The target was a glutaredoxin family protein from Chloroflexota, possibly just one domain of it.

Target sequence: MPEVILYRQAACAACGPVERFLRERGVPFVSKDIGADPQALEEFVRLGYLSTPVTVIDGTPVPGFQPKRLAQLLQRAAEREGG

Starting nanobody, numbered sequentially like the target: QVQLQESGGGLVQAGGSLRLSCAASGSGLEIEFWGWYRQAPGKEREFVAGIFITGTTTYADSVKGRFTISRDNAKNTVYLQMNSLKPEDTAVYYCAVWSLSLNPSVGGGNELIFYWGQGTQVTVSS

Folding the sequences together gives this model.
């Protein structure tokens, strides 16, 4: 099972679409709110991105809502787990 | 709402030093993170250095040991001391912040807003 972390905040237009994409595929994830949690902000800043959402799948960040890239990384993680 | 003004850029020979400044102005300044980013022609913008409200600093590997970030809270100003400059450091340097905003029209929750300045050119000649 891949480690999936979603960095988000309240005012985040693309965060809902990412959450829906993951839930529709039965992918568990940890949600981290950078506006409410100073540790989450530090983690997010160290990734080098300038807006939420950023989805990190097994350490690989995906900024914004990129369904093809998300699917790619989730498939790759499933293959590693199976192998 | 937050305005950032960078200064201190210029032309310097390799091995030299420059000190960049970034002054913040505006209402309700609750800056949680100050950062310096840079962008060379034809390249993506990259992180250089940052300082959190806690005082914790972080640096890109390419500048560790050569660059030092510091801040003066009384002046709402952050500094980047750049030593041992190399031609590869040539870029436009941008100051940026994550600022906390308590805006009642978004439900009264904390909202972090990212602002950046117009940039200052640093050119390092060989």
């Amino acid at each position: 099972m891949p480690e999936v972390i979603l960095y988000r905040q309240a005012a985040c237009a693309a965060c809902g679409p990412v959450e829906r994409f993951l839930r529709e595929r039965g992918v568990p994830f940890v949600s981290k709110d950078i506006g409410a949690d100073p540790q989450a902000l530090e983690e997010f800043v160290r990734l080098g991105y300038l807006s939420t959402p950023v989805t990190v799948i097994d350490g690989t960040p995906v900024p914004g809502f990129q369904p093809k890239r998300l699917a790619q990384l989730l498939q790759r993680a499933a293959e590693r787990e199976g192998g | 709402q937050v305005q950032l003004q960078e200064s201190g850029g210029g032309l310097v020979q390799a091995g030299g030093s420059l000190r960049l400044s970034c002054a913040a102005s505006g209402s309700g300044l609750e800056i949680e993170f100050w950062g310096w980013y840079r962008q060379a022609p034809g390249k993506e913008r990259e992180f250089v250095a940052g300082i959190f409200i806690t005082g914790t600093t972080t640096y890109a590997d390419s500048v560790k040991g050569r660059f030092t970030i510091s801040r003066d809270n009384a002046k709402n100003t952050v500094y980047l001391q750049m030593n041992s400059l190399k031609p590869e450091d040539t870029a436009v340097y941008y100051c940026a912040v994550w600022s906390l905003s308590l805006n009642p029209s978004v439900g009264g929750g904390n909202e972090l807003i990212f602002y950046w300045g117009q940039g200052t050119q640093v050119t390092v000649s060989s």

Nothing here was measured in an experiment; the structures and the effects on binding were all computational predictions.

## Round 1: I53S

We begin with I53S in the binder's CDR2, where the predicted verdict was inconsequential. Neither isoleucine nor the smaller, polar serine held a steady contact with the target, so there was presumably little to gain or lose. The starting design remained the parent, our running best.

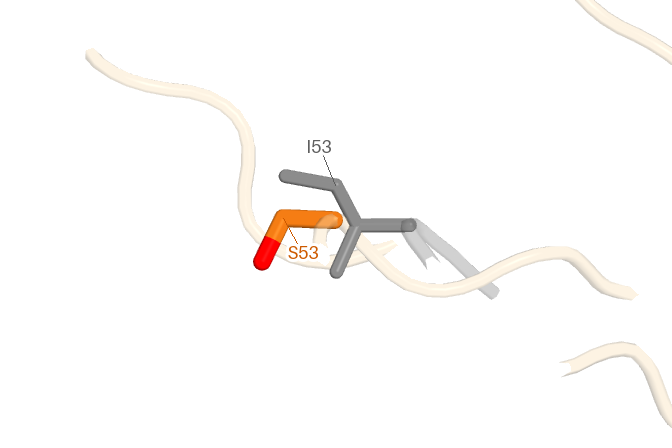
I53S has no target residue near enough to draw; in these close-ups the old side chain is gray, the new one orange and the target's residues blue. Only one of the repeated predictions is pictured each time, with dashes for its possible hydrogen bonds; a bond that most other predictions lack is treated as absent in the text.

## Round 2: T58R

T58R, also in CDR2, appeared detrimental to predicted binding. The threonine had formed a hydrogen bond with the target's R46, whereas the arginine variant could not be placed reliably. Putting one positive charge beside another was a plausible cause, and the change was dropped.

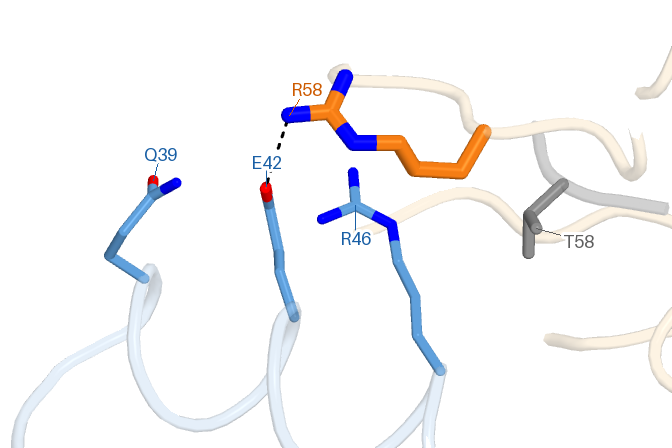
T58R is shown with target residues Q39, E42 and R46.

## Round 3: F52R

It would seem that F52R left predicted affinity about where it was. This CDR2 phenylalanine had rested against E42 and V45 on a target helix. Arginine could in principle lie along that surface and pair with the glutamate, but with no trustworthy model of the complex, that stayed a guess. The parent stood.

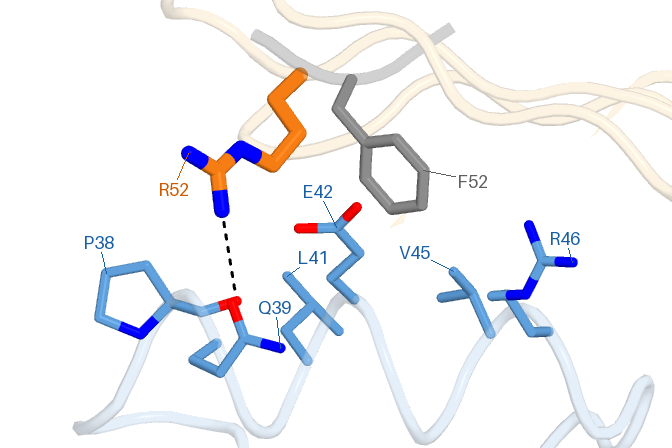
F52R is shown among target residues including L41, E42, V45 and R46.

## Round 4: E32D

For E32D, in CDR1, the computed verdict was detrimental. The glutamate had only grazed the target's L41, and the aspartate variant's position was uncertain. Aspartate keeps the charge on a shorter chain, which may have made it an even poorer neighbor for a greasy leucine. We kept the parent.

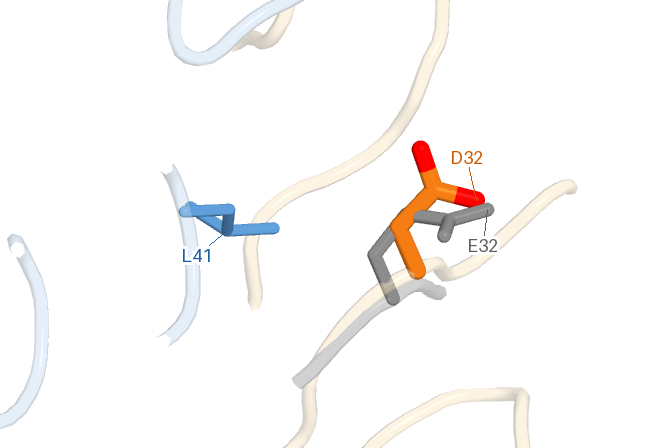
E32D is shown beside the target's L41.

## Round 5: F52I

F52I appeared to harm predicted binding and was discarded. No dependable arrangement replaced the ring's contacts with the target's E42 and V45. Since arginine had been tolerated and isoleucine was not, reach may have mattered more here than hydrophobicity alone.

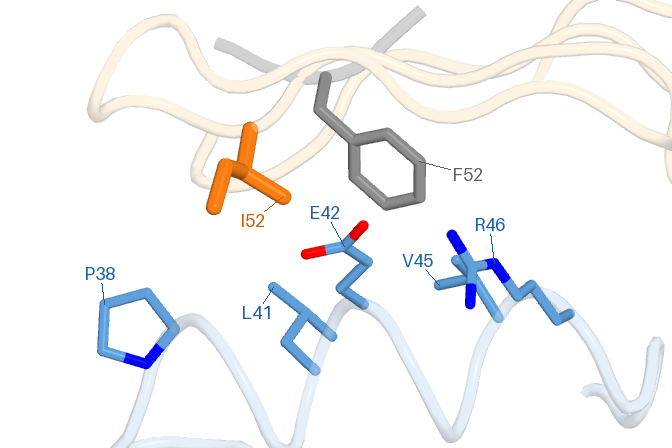
F52I is shown with nearby target residues, including E42 and V45.

## Round 6: N110Q

N110Q, in CDR3, seemed to leave modelled affinity essentially unchanged. The asparagine had brushed the target's G35, and the slightly longer glutamine brushed both A10 and G35. Such glancing contacts probably contributed little either way, and the parent stayed.

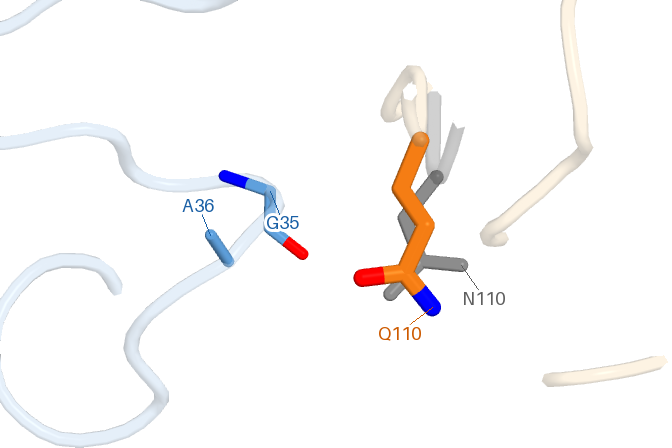
N110Q is shown near target residues G35 and A36.

## Round 7: F52A and T56V

Next came F52A with T56V, both in CDR2, and the predicted verdict was detrimental. The binder's F52 had leaned on the target's E42 and V45, while its T56 had only skimmed R46. The variant gave no clear binding geometry. Losing the ring was the natural suspect, but the two effects could not be separated, and neither change was kept.

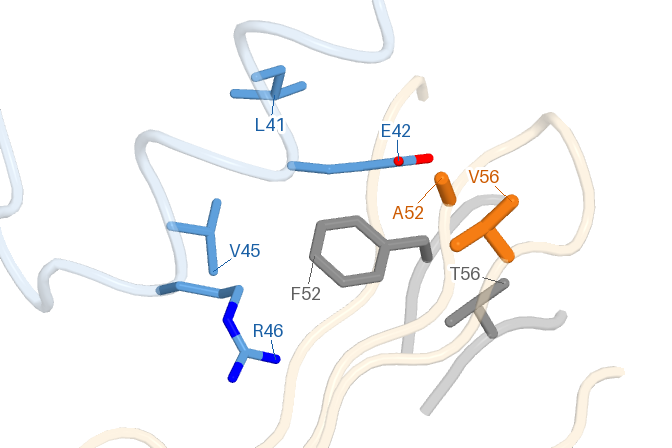
F52A and T56V are shown with target residues L41, E42, V45 and R46.

## Round 8: F52D

F52D appeared unfavorable for binding in the calculations and was set aside. The complex was poorly defined, so any explanation is an inference. Aspartate would offer little surface to the target's V45 while bringing a negative charge close to its E42.

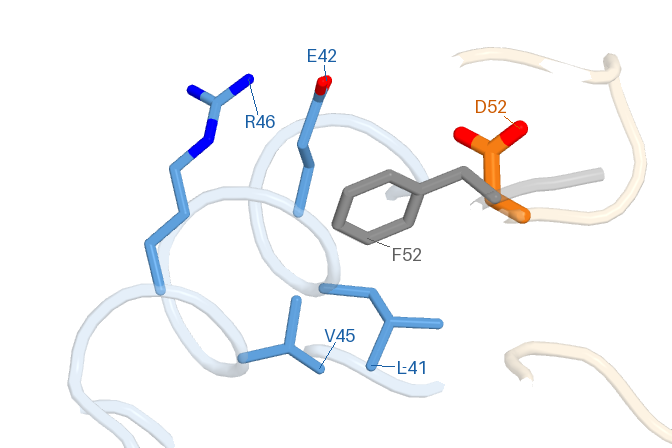
F52D is shown facing target residues L41, E42, V45 and R46.

## Round 9: F33R and F114M

It would seem that F33R in CDR1, together with F114M in CDR3, left predicted affinity lower. The binder's F33 had sat against the target's V45, and its F114 against L50. The variant could not be positioned with confidence. Two rings on hydrophobic partners had become flexible chains, one of them charged, and either loss could have been responsible. Both changes were dropped.

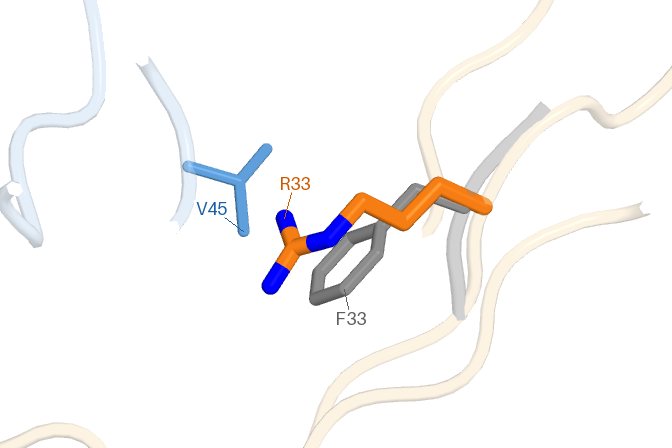
F33R is shown near the target's V45, with the variant laid onto the earlier design's pose.

## Round 10: F52P and L100M

For F52P in CDR2 with L100M in CDR3, the computed verdict was unfavorable. The binder's F52 had covered the target's E42 and V45, while its L100 had scarcely reached G35. No reliable pose emerged. Proline both removes the aromatic ring and constrains the backbone, making it the likelier culprit, though the pair was only tested together. The parent stood.

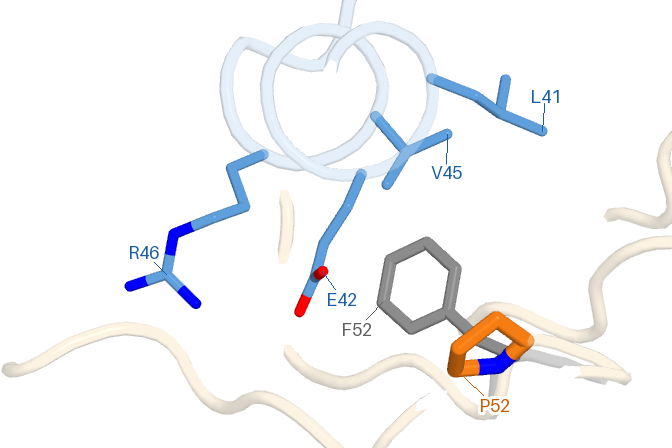
F52P is shown with target residues L41, E42, V45 and R46.

## Round 11: F52E

F52E appeared detrimental to modelled binding and was rejected, with the variant's placement unresolved. Glutamate has more reach than aspartate, but the same charge, and it too would sit near the target's E42. With arginine tolerated and both acids disfavored, the sign of the charge seemed to matter here.

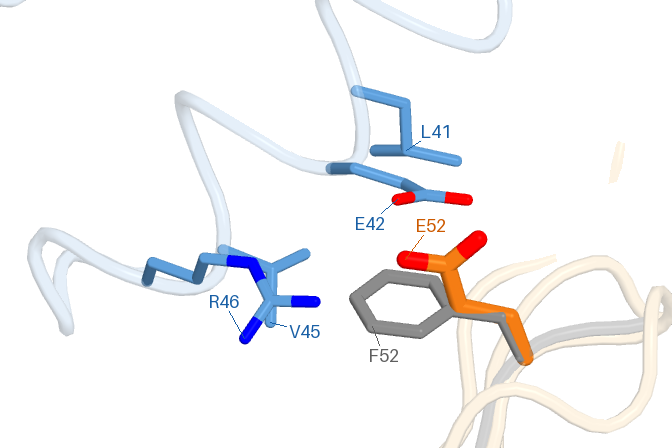
F52E is shown near target residues L41, E42, V45 and R46, with the variant laid onto the earlier design's pose.

## Round 12: W98P

W98P, in CDR3, seemed to leave predicted affinity lower. The tryptophan had spanned a hydrophobic patch formed by the target's L41, F44 and L50, and the proline variant had no convincing fit. Proline would give up those contacts and might also distort the base of the loop. The parent kept its tryptophan.

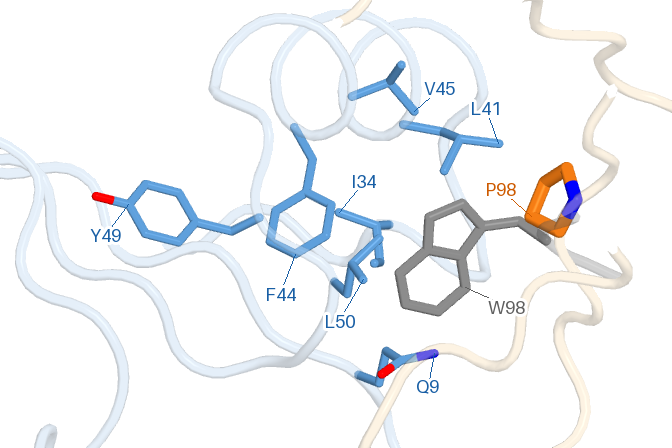
W98P is shown among target residues including L41, F44 and L50.

## Round 13: W98D

The predicted verdict on W98D was detrimental, and it was not carried forward. The model could not settle where the binder sat. Aspartate would put a charge where tryptophan had met the target's L41, F44 and L50, and burying a charge without a partner is generally costly.

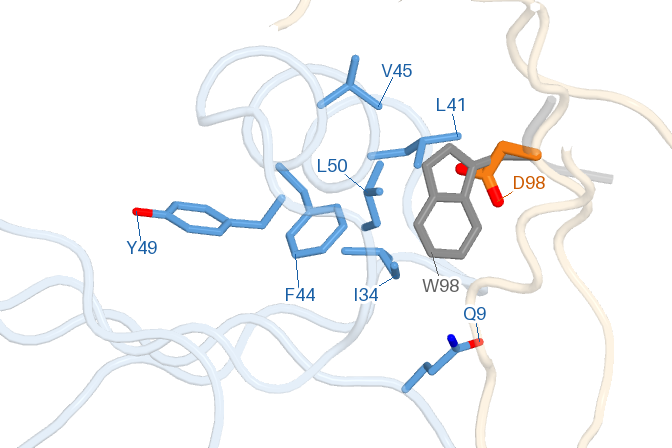
W98D is shown near target residues including L41, F44 and L50, with the variant laid onto the earlier design's pose.

## Round 14: E32L

E32L appeared beneficial to predicted binding, and this variant became the parent. Where the CDR1 glutamate had hardly met the target's L41, leucine nestled against it. A nonpolar partner plausibly suited L41 better than either acid had.

The neighbors adjusted too. The binder's F52 gained contact with the target's L41, and its T56 with E42, while its L112 lost contact with L41. The benefit may therefore have been spread over several residues.

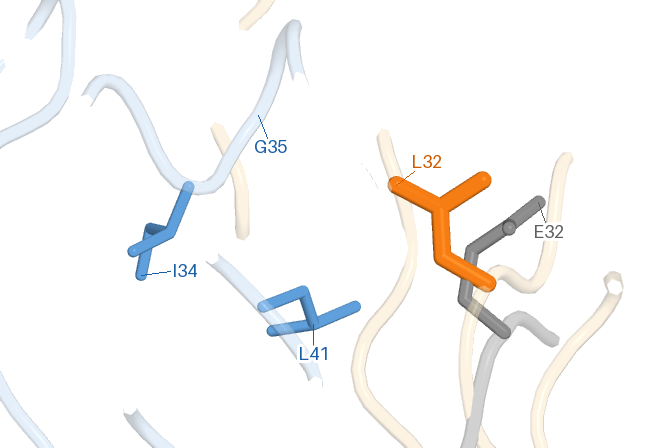
E32L is shown with target residues I34, G35 and L41.

## Round 15: L112F and F114Y

It would seem that L112F with F114Y, both in CDR3, left predicted affinity far lower. The binder's L112 had lain against the target's I34 and made a backbone hydrogen bond to Q9, while its F114 had rested on L50. The variant had no credible pose.

A bulkier residue at 112 might have pushed the backbone away from Q9, or the new hydroxyl at 114 might have sat badly on a hydrophobic surface. We could not tell which, and kept the E32L parent.

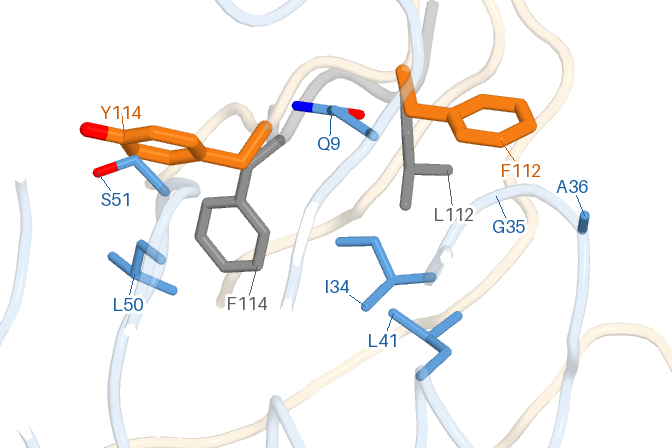
L112F and F114Y are shown among target residues including Q9, I34 and L50.

## Round 16: T58I

For T58I, in CDR2, the computed verdict was beneficial, and it joined E32L in the parent. By now the threonine only grazed the target's R46, so its original hydrogen bond was no longer there to lose. Isoleucine lightly touched both V45 and R46. It may have offered some nonpolar surface without the charge that arginine had brought, but such faint contacts did not fully explain the gain.

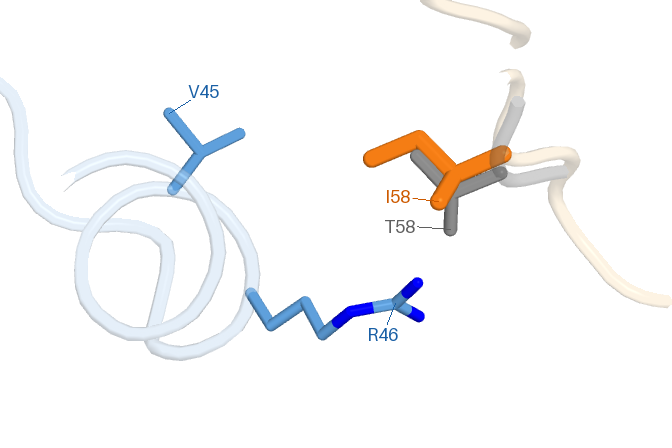
T58I is shown beside target residues V45 and R46.

## Round 17: W98Y

W98Y appeared to weaken predicted binding and was dropped. Tryptophan had contacted the target's L41, F44 and L50. Tyrosine kept L41, picked up V45 and formed a hydrogen bond to the backbone of L50, but no longer packed against F44 or L50. In this pose, the new bond apparently did not repay the lost hydrophobic contact.

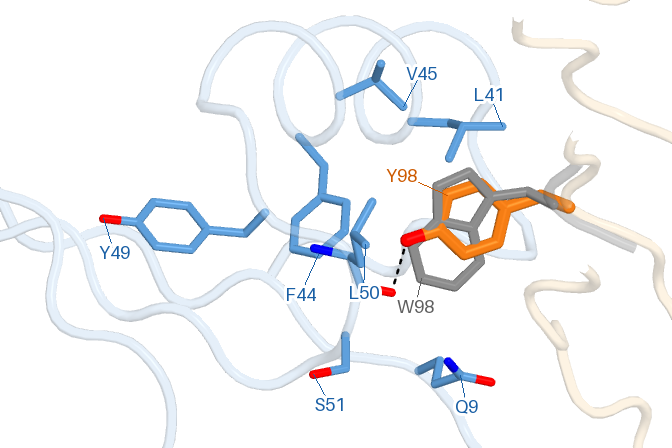
W98Y is shown among target residues including L41, F44, V45 and L50.

## Round 18: T56R and W98V

T56R in CDR2 with W98V in CDR3 seemed to leave predicted affinity higher, and both were carried forward. Threonine had been making only slight contact with the target's E42, whereas arginine formed a salt bridge with it. Valine gave up tryptophan's hold on the target's L41, F44 and L50, and merely brushed L41 and V45.

The binder also shifted on the target. Its framework Y37 gained a hydrogen bond to the backbone of the target's V45 and contact with G48, and its framework F47 settled against R46. Meanwhile the binder's L32 and F52 lost their packing with the target's L41, and F52 also left V45.

Perhaps a small nonpolar residue at 98 made room for this shift without proline's strain or aspartate's charge, while the salt bridge steadied it. Neither change was tested alone, so the credit belonged to the pair.

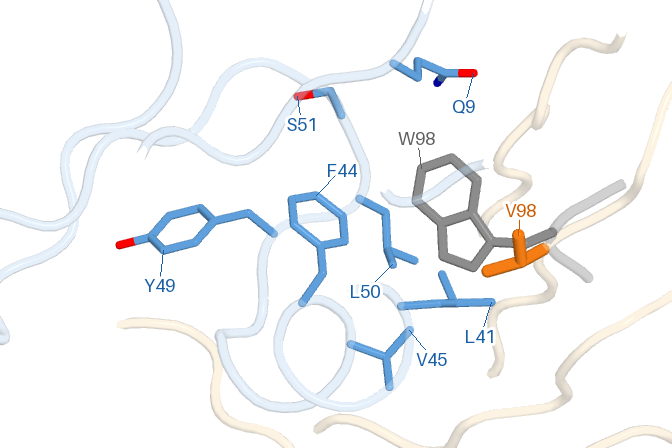
W98V is shown among target residues including L41, F44, V45 and L50.

## What the predictions favored

The best design overall carried E32L, T56R, T58I and W98V. It was predicted to bind far better than the start, with moderate confidence in its modelled interface.

Final sequence: QVQLQESGGGLVQAGGSLRLSCAASGSGLEILFWGWYRQAPGKEREFVAGIFITGRTIYADSVKGRFTISRDNAKNTVYLQMNSLKPEDTAVYYCAVVSLSLNPSVGGGNELIFYWGQGTQVTVSS

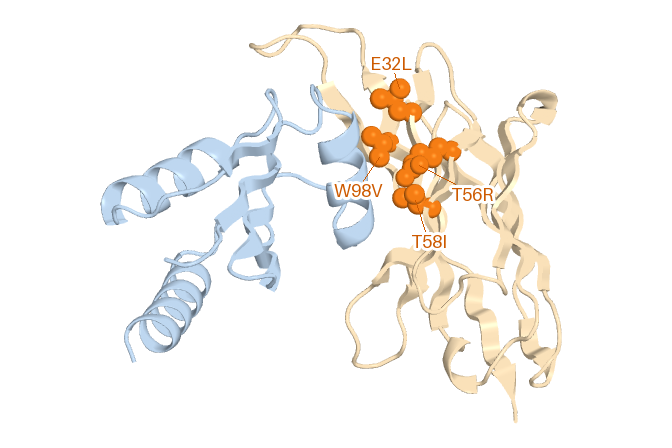
The whole final complex is shown with the target pale blue, the binder pale orange and the side chains that differ from the start as orange spheres.

So what did this target want? Along its helix, the predictions favored a mix of nonpolar cover and matched charge. The target's E42 paired with the binder's R56 and lay against F52 and I58. The target's V45 met the ring of binder F33, and its backbone bonded to Y37. The target's R46 lay against binder F47 and I58 and formed a hydrogen bond with the backbone of Y59.

Around the neighboring loops, they favored mostly hydrophobic side chains. The binder's F114 reached the target's I34, F44 and L50, with binder A96 and W116 also on L50. The binder's L112 covered the target's I34 and G35 and kept its backbone bond to Q9, while binder V106 and E111 met the target's A11. At binder position 32, leucine was preferred to either acid, although its packing on the target's L41 did not survive the shift. Position 98 depended on context: tryptophan did best in the original pose, while valine worked alongside R56 in the shifted one.

The predictions argued against acids or isoleucine at binder position 52, arginine at 58, and proline, aspartate or tyrosine at 98. They also disfavored the paired changes that replaced F114, especially L112F with F114Y. Above all, they favored nonpolar side chains on the target's hydrophobic surface, with positive charge directed toward its E42 and away from its R46.